The surface the binder covers on ATP synthase subunit delta, from Thermotogota, is formed by two helices and the loops and short strands beside them. It mixes leucines and aromatic rings with exposed backbone and several charged side chains.

Target sequence: MKNPSPKVLRVYAKALLTGDTAQTLKGLRILQEALSIERYRSVLFNPSVPKSERIAALTSLLRAESSYSEVLERFLEEVFEKRREKILLNLAQVFERLLAERRKGTEGTIYMPFPASEEQKAFVSQELSAYFERKGYEPPIRFAFVLQPGLLGGLKVSVDDHILDLSLQAQLLKAERHLNAEER

The starting design is a helical minibinder of 65 residues: SEEELVAMLAEILELYSRILLFDFKQGNHDYVREQIARIRVLIGDRERLQRILREFERKVARAAQ

Backbone model:
Amino acid sequence: MKNPSPKVLRVYAKALLTGDTAQTLKGLRILQEALSIERYRSVLFNPSVPKSERIAALTSLLRAESSYSEVLERFLEEVFEKRREKILLNLAQVFERLLAERRKGTEGTIYMPFPASEEQKAFVSQELSAYFERKGYEPPIRFAFVLQPGLLGGLKVSVDDHILDLSLQAQLLKAERHLNAEER
Amino acid sequence: SEEELVAMLAEILELYSRILLFDFKQGNHDYVREQIARIRVLIGDRERLQRILREFERKVARAAQ
Repeated sequence: MKNPSPKVLRVYAKALLTGDTAQTLKGLRILQEALSIERYRSVLFNPSVPKSERIAALTSLLRAESSYSEVLERFLEEVFEKRREKILLNLAQVFERLLAERRKGTEGTIYMPFPASEEQKAFVSQELSAYFERKGYEPPIRFAFVLQPGLLGGLKVSVDDHILDLSLQAQLLKAERHLNAEER
Repeated sequence: SEEELVAMLAEILELYSRILLFDFKQGNHDYVREQIARIRVLIGDRERLQRILREFERKVARAAQ
């Protein structure tokens, strides 16, 4: 059986982002540890053992460790149905990394042409946070403010190596390039 | 398409207008008026963008009183 790709592992980890993620992570670690034990491995990876018995063994273990959830049971049913039980060897680490990425959120920098008051900073941060959340950036979204006195025609925002230039010149150039490309 | 470009510009103009209105109420009157003049040139005769700009200009006029 082929090892799952990092992309497949991440898809399965994202599917578990519902409900109590701390309990889910605990359960995934328990399942990973169980697979380090030869007796459990010989049963769980043995296709001659009925799928229902393998799931029941794992859910009994989760209950004994106070880590059971319906989310994990449904997940195990899918995993064994698709014959992807090997993901359990590495999924806890991938899930933990995914949770750490979510807590980190998104960081950006707002460039202002004049010194902003705290009220102005709060308002601009709120508006831009809402904008970037609608564009799919992971909350919480936090901004540092930088004074750039030569900045004309708007705000410049940098998020995750993307630069959103809200200046009139940048938007005009962007619009002109788009129209010229369509003419070709 | 041109419709997609105008829709994108409308979204950005609405966001920028809200920020500029707040800046106007904080006392940055000359800056905001300069930005309105530049926006007017940029959007040309595009009806959707003109409508957004006129609504914003009315809000600025009310805030100036």

Every structure and outcome here comes from computational prediction, and none has been measured in an experiment. Substitutions are always in the binder, and residues numbered above 100 always belong to the target.

The first design carries L15F, in the binder's first helix, and ranks lower than the start. The substitution trades a branched aliphatic side chain for a larger, flat ring. Neither sequence is placed reliably on the target, so there are no contacts to explain the difference.

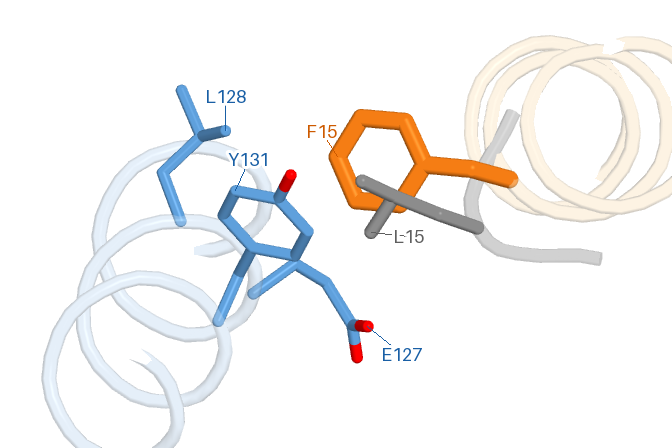
L15F is shown with target residues E127, L128 and Y131, with the old side chain in gray, the new one in orange and the target's residues in blue. These views use one predicted model apiece and draw its polar contacts as dashes; the text goes by what most predictions agree on, which may be fewer bonds.

L9E/F22I, also made from the start, comes out behind in the prediction. It puts a charge in place of one hydrophobic residue of the first helix and removes a ring farther along. The binding mode remains uncertain, and the two effects cannot be separated.

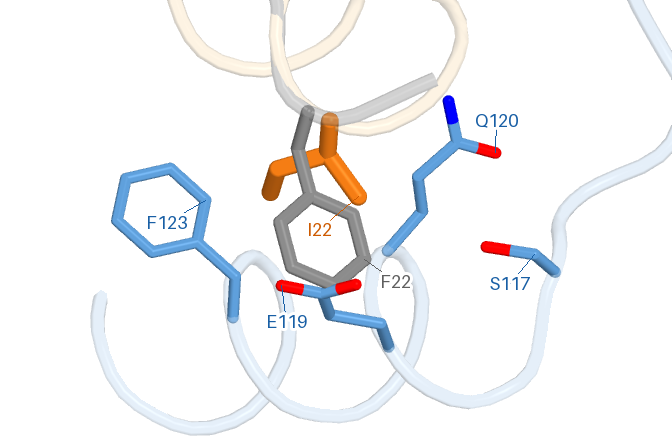
F22I is shown near target S117, E119, Q120 and F123, with the old binder laid onto the new pose.

With L5F, near the beginning of the first helix, the design ranks lower. The side chain stays hydrophobic and gains bulk, but the prediction again offers no dependable interface from which to draw a reason.

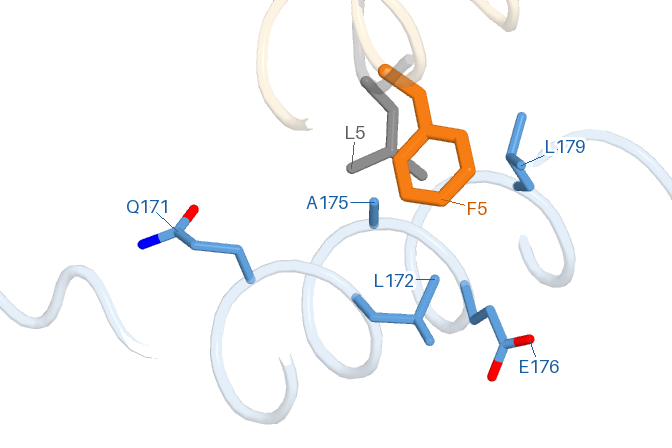
L5F appears beside target L172, A175 and L179, with the old binder superposed on the new pose.

F22L/I39V is expected to reduce affinity relative to the start. Each substitution shrinks a hydrophobic side chain, one in the first helix and one in the second. Without a trustworthy placement neither can be tied to a contact, and the starting sequence remains the best design so far.

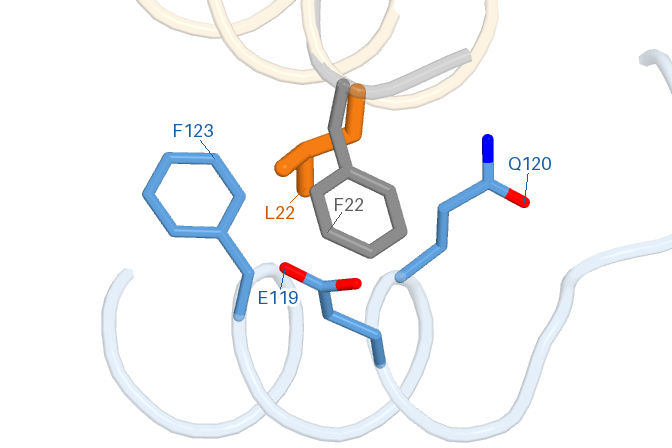
F22L is shown with target E119, Q120 and F123, with the old binder laid onto the new pose.

D23F, toward the end of the first helix, comes out far ahead in the prediction. The binder now takes a well-defined position, with F23 resting against target M112, F114, Q120 and V124. This patch is mostly nonpolar. An aspartate would have to shed water there with no positive charge to compensate, whereas a phenyl ring can be buried among the methionine, phenylalanine and valine, which probably explains the gain. D23F is carried forward.

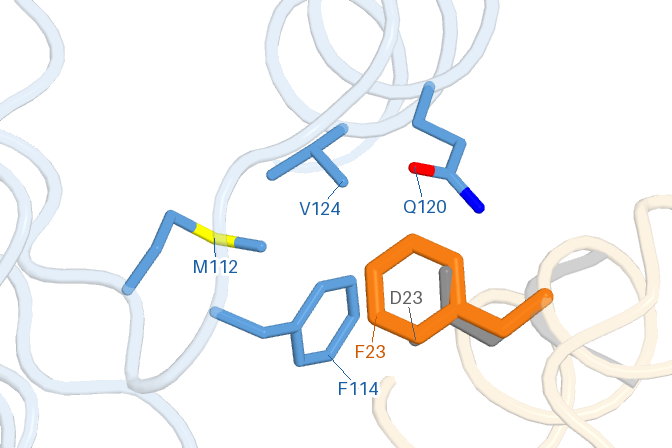
D23F is shown among target M112, F114, Q120 and V124.

On that background, L15Y/F23L ranks far lower. Before the change, binder L15 lies against target E127 and Y131 while F23 occupies its nonpolar patch; afterward, the binder has no reliable placement at all. Losing the ring at 23, adding a bulkier and more polar group at 15, or both could be responsible. The D23F design stays in place.

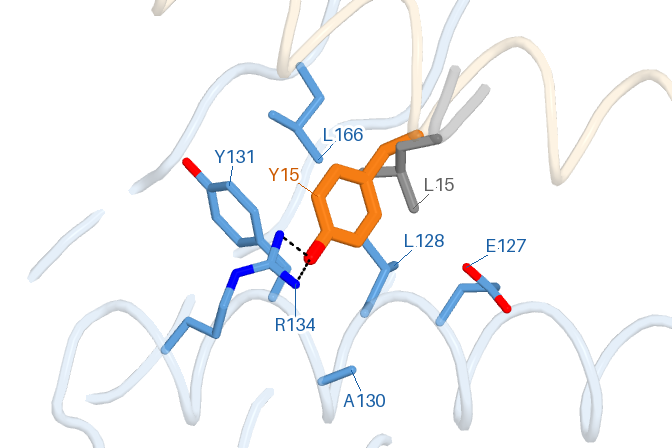
L15Y is shown with nearby target residues, including E127, Y131, R134 and L166.

L42T, in the second helix, ranks higher and is kept. Threonine touches the same target residues as leucine did, L168, Q169 and L172, so its own contacts do not explain the result. Elsewhere, binder I12 gains contact with target L164 and L166, and binder Y16 with L155, while binder I39 leaves L168. The smaller side chain may let the first helix settle closer to these target leucines.

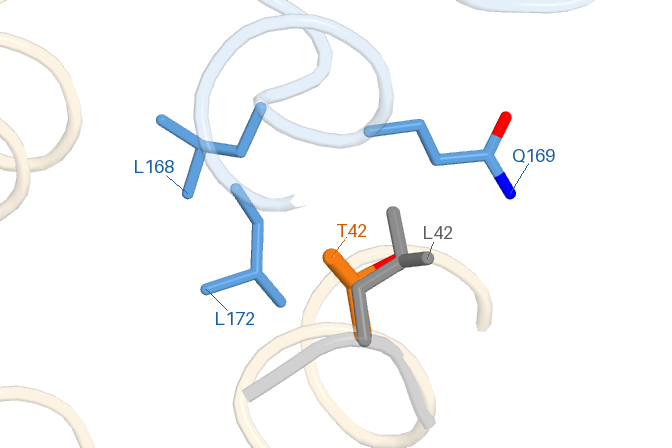
L42T is shown beside target L168, Q169 and L172.

Adding N28Y/Y31W to D23F/L42T is expected to enhance affinity. In the loop between the binder's helices, Y28 keeps the asparagine's contact with target F114 and its hydrogen bond to Q120, and also lies against Q120. In the second helix, W31 covers target P113 and F114 as tyrosine did, and extends to G154.

New hydrogen bonds form nearby, from binder Y16 and Q35 to the backbone of target G153 and G154 respectively, and from binder Q26 to Q120 in place of a packing contact. Binder L5 loses touch with L179, and L9 with Q171. The larger rings plausibly fit the target's loops more closely and help align the polar groups, though neither substitution can take the credit alone. Both join the best design so far.

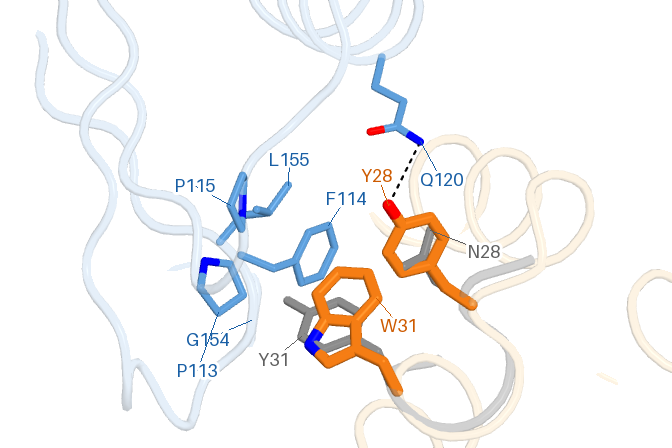
N28Y and Y31W are shown with target P113, F114, P115, Q120, G154 and L155.

L13M leaves the ranking essentially unchanged. At this first-helix position, methionine meets target L168 just as leucine does, and the only other difference is that binder F23 loses contact with M112. Either medium-sized nonpolar side chain seems to serve, and L13 is retained.

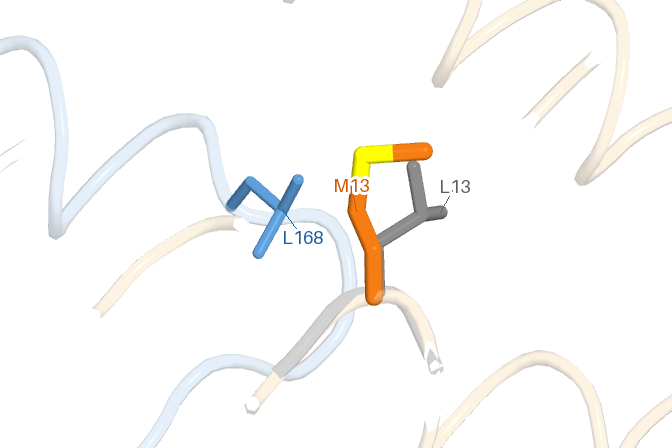
L13M is shown next to target L168.

The I19F/Q26N design falls far behind in the prediction. Binder I19, in the first helix, touches target E127 and L155; phenylalanine keeps both and adds F123, V124, L128 and L166. At the end of that helix, the shorter N26 only grazes Q120, to which Q26 makes a hydrogen bond. Binder Y28 also loses its hold on Q120, and R46 comes away from L172.

Touching more of the target therefore does not guarantee a better fit. The ring may wedge the binder outward, or the shortened amide may undo the arrangement around Q120. The pair cannot distinguish these explanations, and neither substitution is kept.

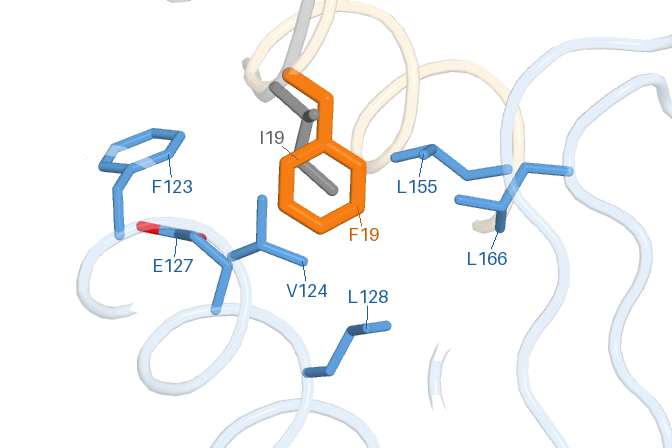
I19F is shown among target F123, V124, E127, L128, L155 and L166.

K25Q/W31Y ranks lower than the best design so far. Position 25 makes no lasting contact with the target as either lysine or glutamine. Returning position 31 to tyrosine preserves contact with target P113 and F114 but gives up G154. Binder F23 gains L155, yet the hydrogen bonds from Y16 to the G153 backbone and from Q26 and Y28 to Q120 disappear. This is consistent with tryptophan supporting the local fit, although an indirect effect of removing the lysine's charge cannot be excluded.

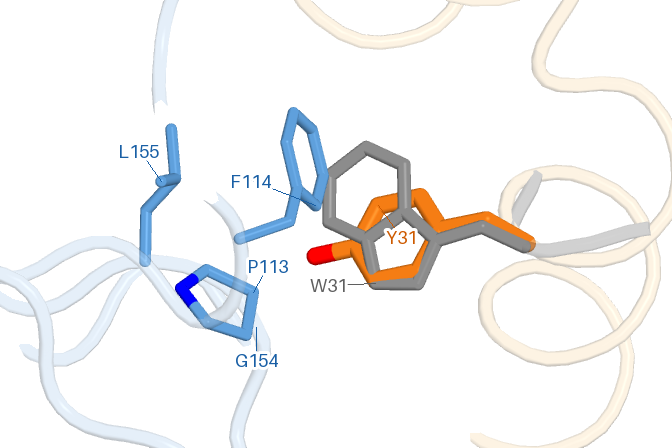
W31Y is shown with target P113, F114, G154 and L155.

F23W is expected to reduce affinity sharply. Tryptophan reaches everything phenylalanine does, target M112, F114, Q120 and V124, and adds L155. However, binder Q26 and Y28 both lose their hydrogen bonds to Q120. The likely reading is that this patch has limited room, and that the larger indole fits only by disturbing the polar contacts at its edge.

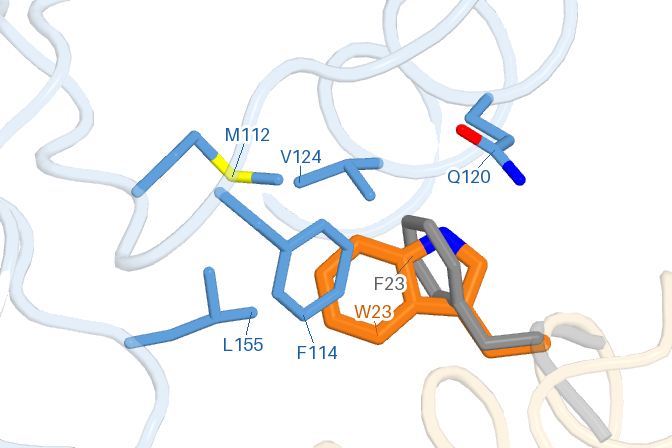
F23W is shown among target M112, F114, Q120, V124 and L155.

With E11V/Q35Y, the design ranks far lower. In the first helix, E11 lies against target Y131 and forms salt bridges with R134 and K135, whereas the short, neutral valine makes no stable contact. In the second, Y35 exchanges the glutamine's hydrogen bond to the G154 backbone for packing against G153 and L168.

Contacts shift along the first helix as well. Binder L5, M8 and I19 pick up L179, A175 and L128 respectively, while I12 leaves L164 and L166, and L15 leaves E127. The new nonpolar contacts apparently do not repay the lost charge pairing, hydrogen bond and packing, but each substitution's share is unknown.

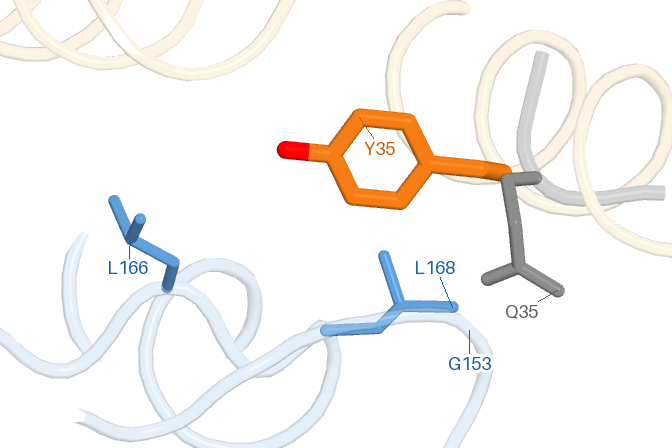
Q35Y is shown with target G153, L166 and L168, with the old binder laid onto the new pose.

L15F, this time made on the D23F/N28Y/Y31W/L42T background, comes out behind in the prediction. Leucine touches target E127 and Y131; phenylalanine keeps Y131 but exchanges E127 for L128 and L166. Binder I12 loses L164 and L166, while T42 gains L172. The ring may compete with I12 for space near L166, so that one hydrophobic contact comes at the expense of a neighbour's.

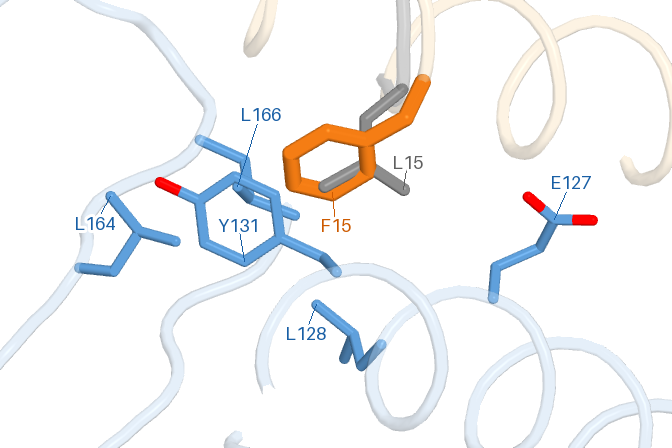
L15F is shown with target E127, L128, Y131, L164 and L166.

F23L on its own ranks lower. Leucine only brushes target F114 and Q120 and no longer reaches M112 or V124. Binder Q26 gains packing against Q120, but Y16 loses its hydrogen bond to the G153 backbone. Taken with aspartate and tryptophan at this position, the result suggests that both chemistry and size matter: leucine is nonpolar, but appears too small to fill the patch.

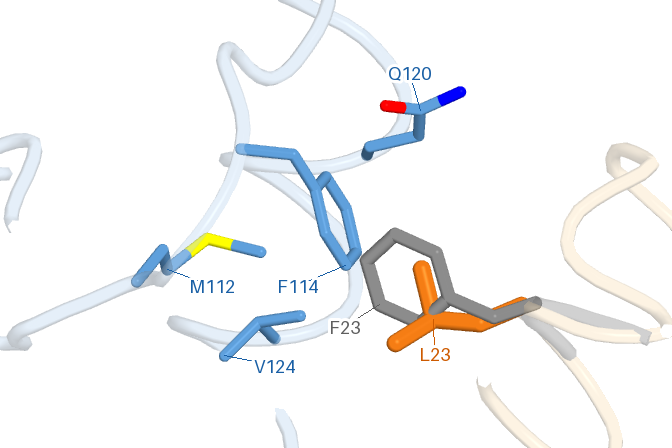
F23L is shown among target M112, F114, Q120 and V124.

Y16V puts the design far behind in the prediction. From the middle of the first helix, tyrosine rests on target L166 and makes a hydrogen bond to the backbone of G153. With valine, the binder's position on the target becomes uncertain. Valine lacks both the ring's reach and the hydroxyl, and is also less suited to a helix, so any of these could contribute.

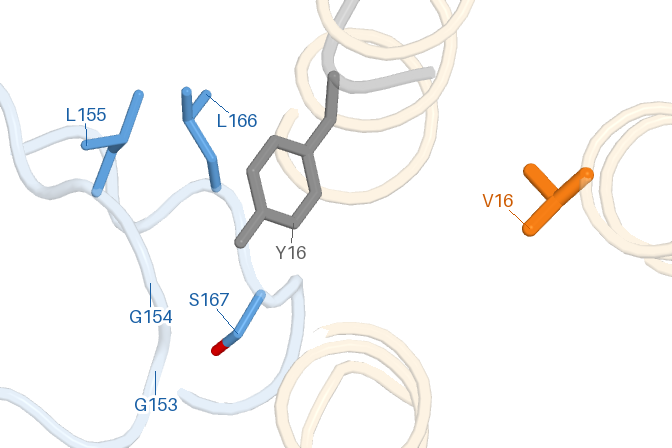
Y16V is shown near target G153, G154, L155 and L166, with the variant laid onto the earlier design's pose.

F22L is expected to reduce affinity. In the first helix, F22 spans target E119, Q120 and F123, while leucine holds only F123. Binder Y28 loses its packing and hydrogen bond with Q120, and Y16 its bond to G153, although I19 gains V124 and Q26 bonds to E119. The broad ring probably steadies the binder across this target helix in a way the smaller side chain cannot.

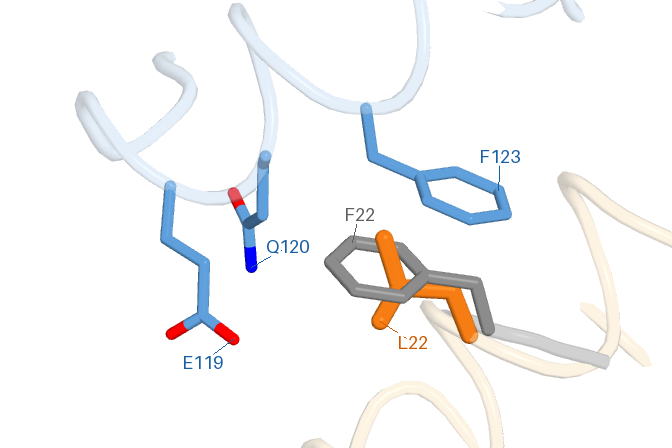
F22L is shown beside target E119, Q120 and F123.

L5M comes out about level with the best design so far. Leucine touches target A175, and the longer methionine adds L172 and L179, while binder L9 gains Q171. These extra contacts at the edge of the interface bring no clear predicted benefit, perhaps because they remain partly exposed to water. The substitution is not kept.

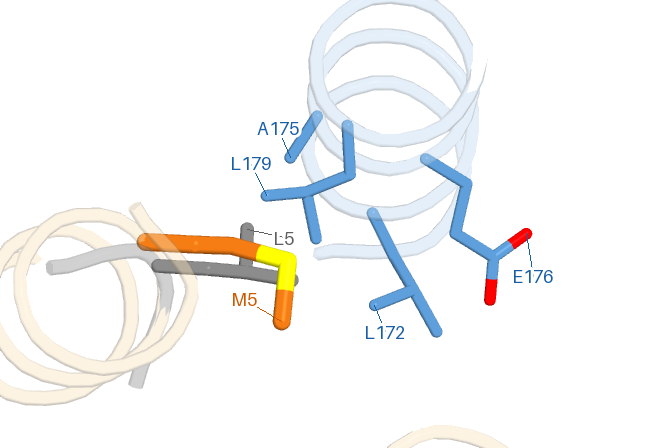
L5M is shown with target L172, A175, E176 and L179.

The best design overall is D23F/N28Y/Y31W/L42T, which ranks far higher than the start and has a confidently predicted interface: SEEELVAMLAEILELYSRILLFFFKQGYHDWVREQIARIRVTIGDRERLQRILREFERKVARAAQ

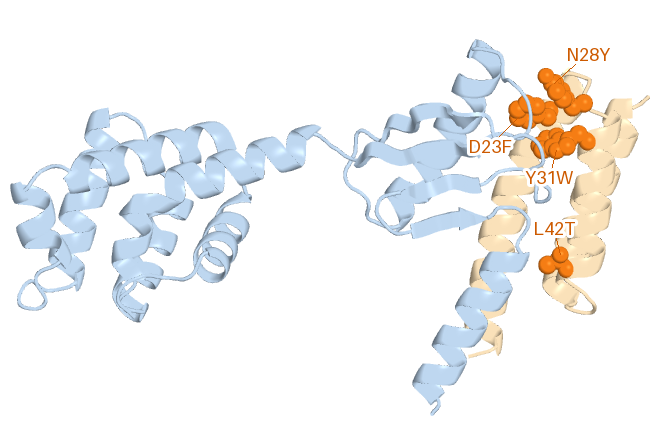
The whole final complex is shown with the target in pale blue, the binder in pale orange and the side chains that differ from the start as orange spheres.

On this target, the predictions most clearly favor phenylalanine at binder position 23, against target M112, F114, Q120 and V124; aspartate, leucine and tryptophan all rank lower there. Single substitutions also support phenylalanine at 22, across E119, Q120 and F123, tyrosine at 16, between L166 and the G153 backbone, and threonine over leucine at 42. Along the first helix, the modelled interface relies on aliphatic side chains at 12, 15 and 19, while 5 and 13 accept either leucine or methionine.

Paired substitutions give less direct support for Y28 and W31 over target F114, for glutamines at 26 and 35 that bond to Q120 and the G154 backbone, and for an acid at 11 facing R134 and K135. Binder R18 and R46 pair with target E127 and E176, and R38 bonds to the L152 backbone, but their importance is untested. The predictions argue against enlarging position 15 or 23, removing the rings at 16, 22 or 23, and adding hydrophobic contact at the cost of the salt bridges or the hydrogen bonds to target Q120 and the G153–G154 loop.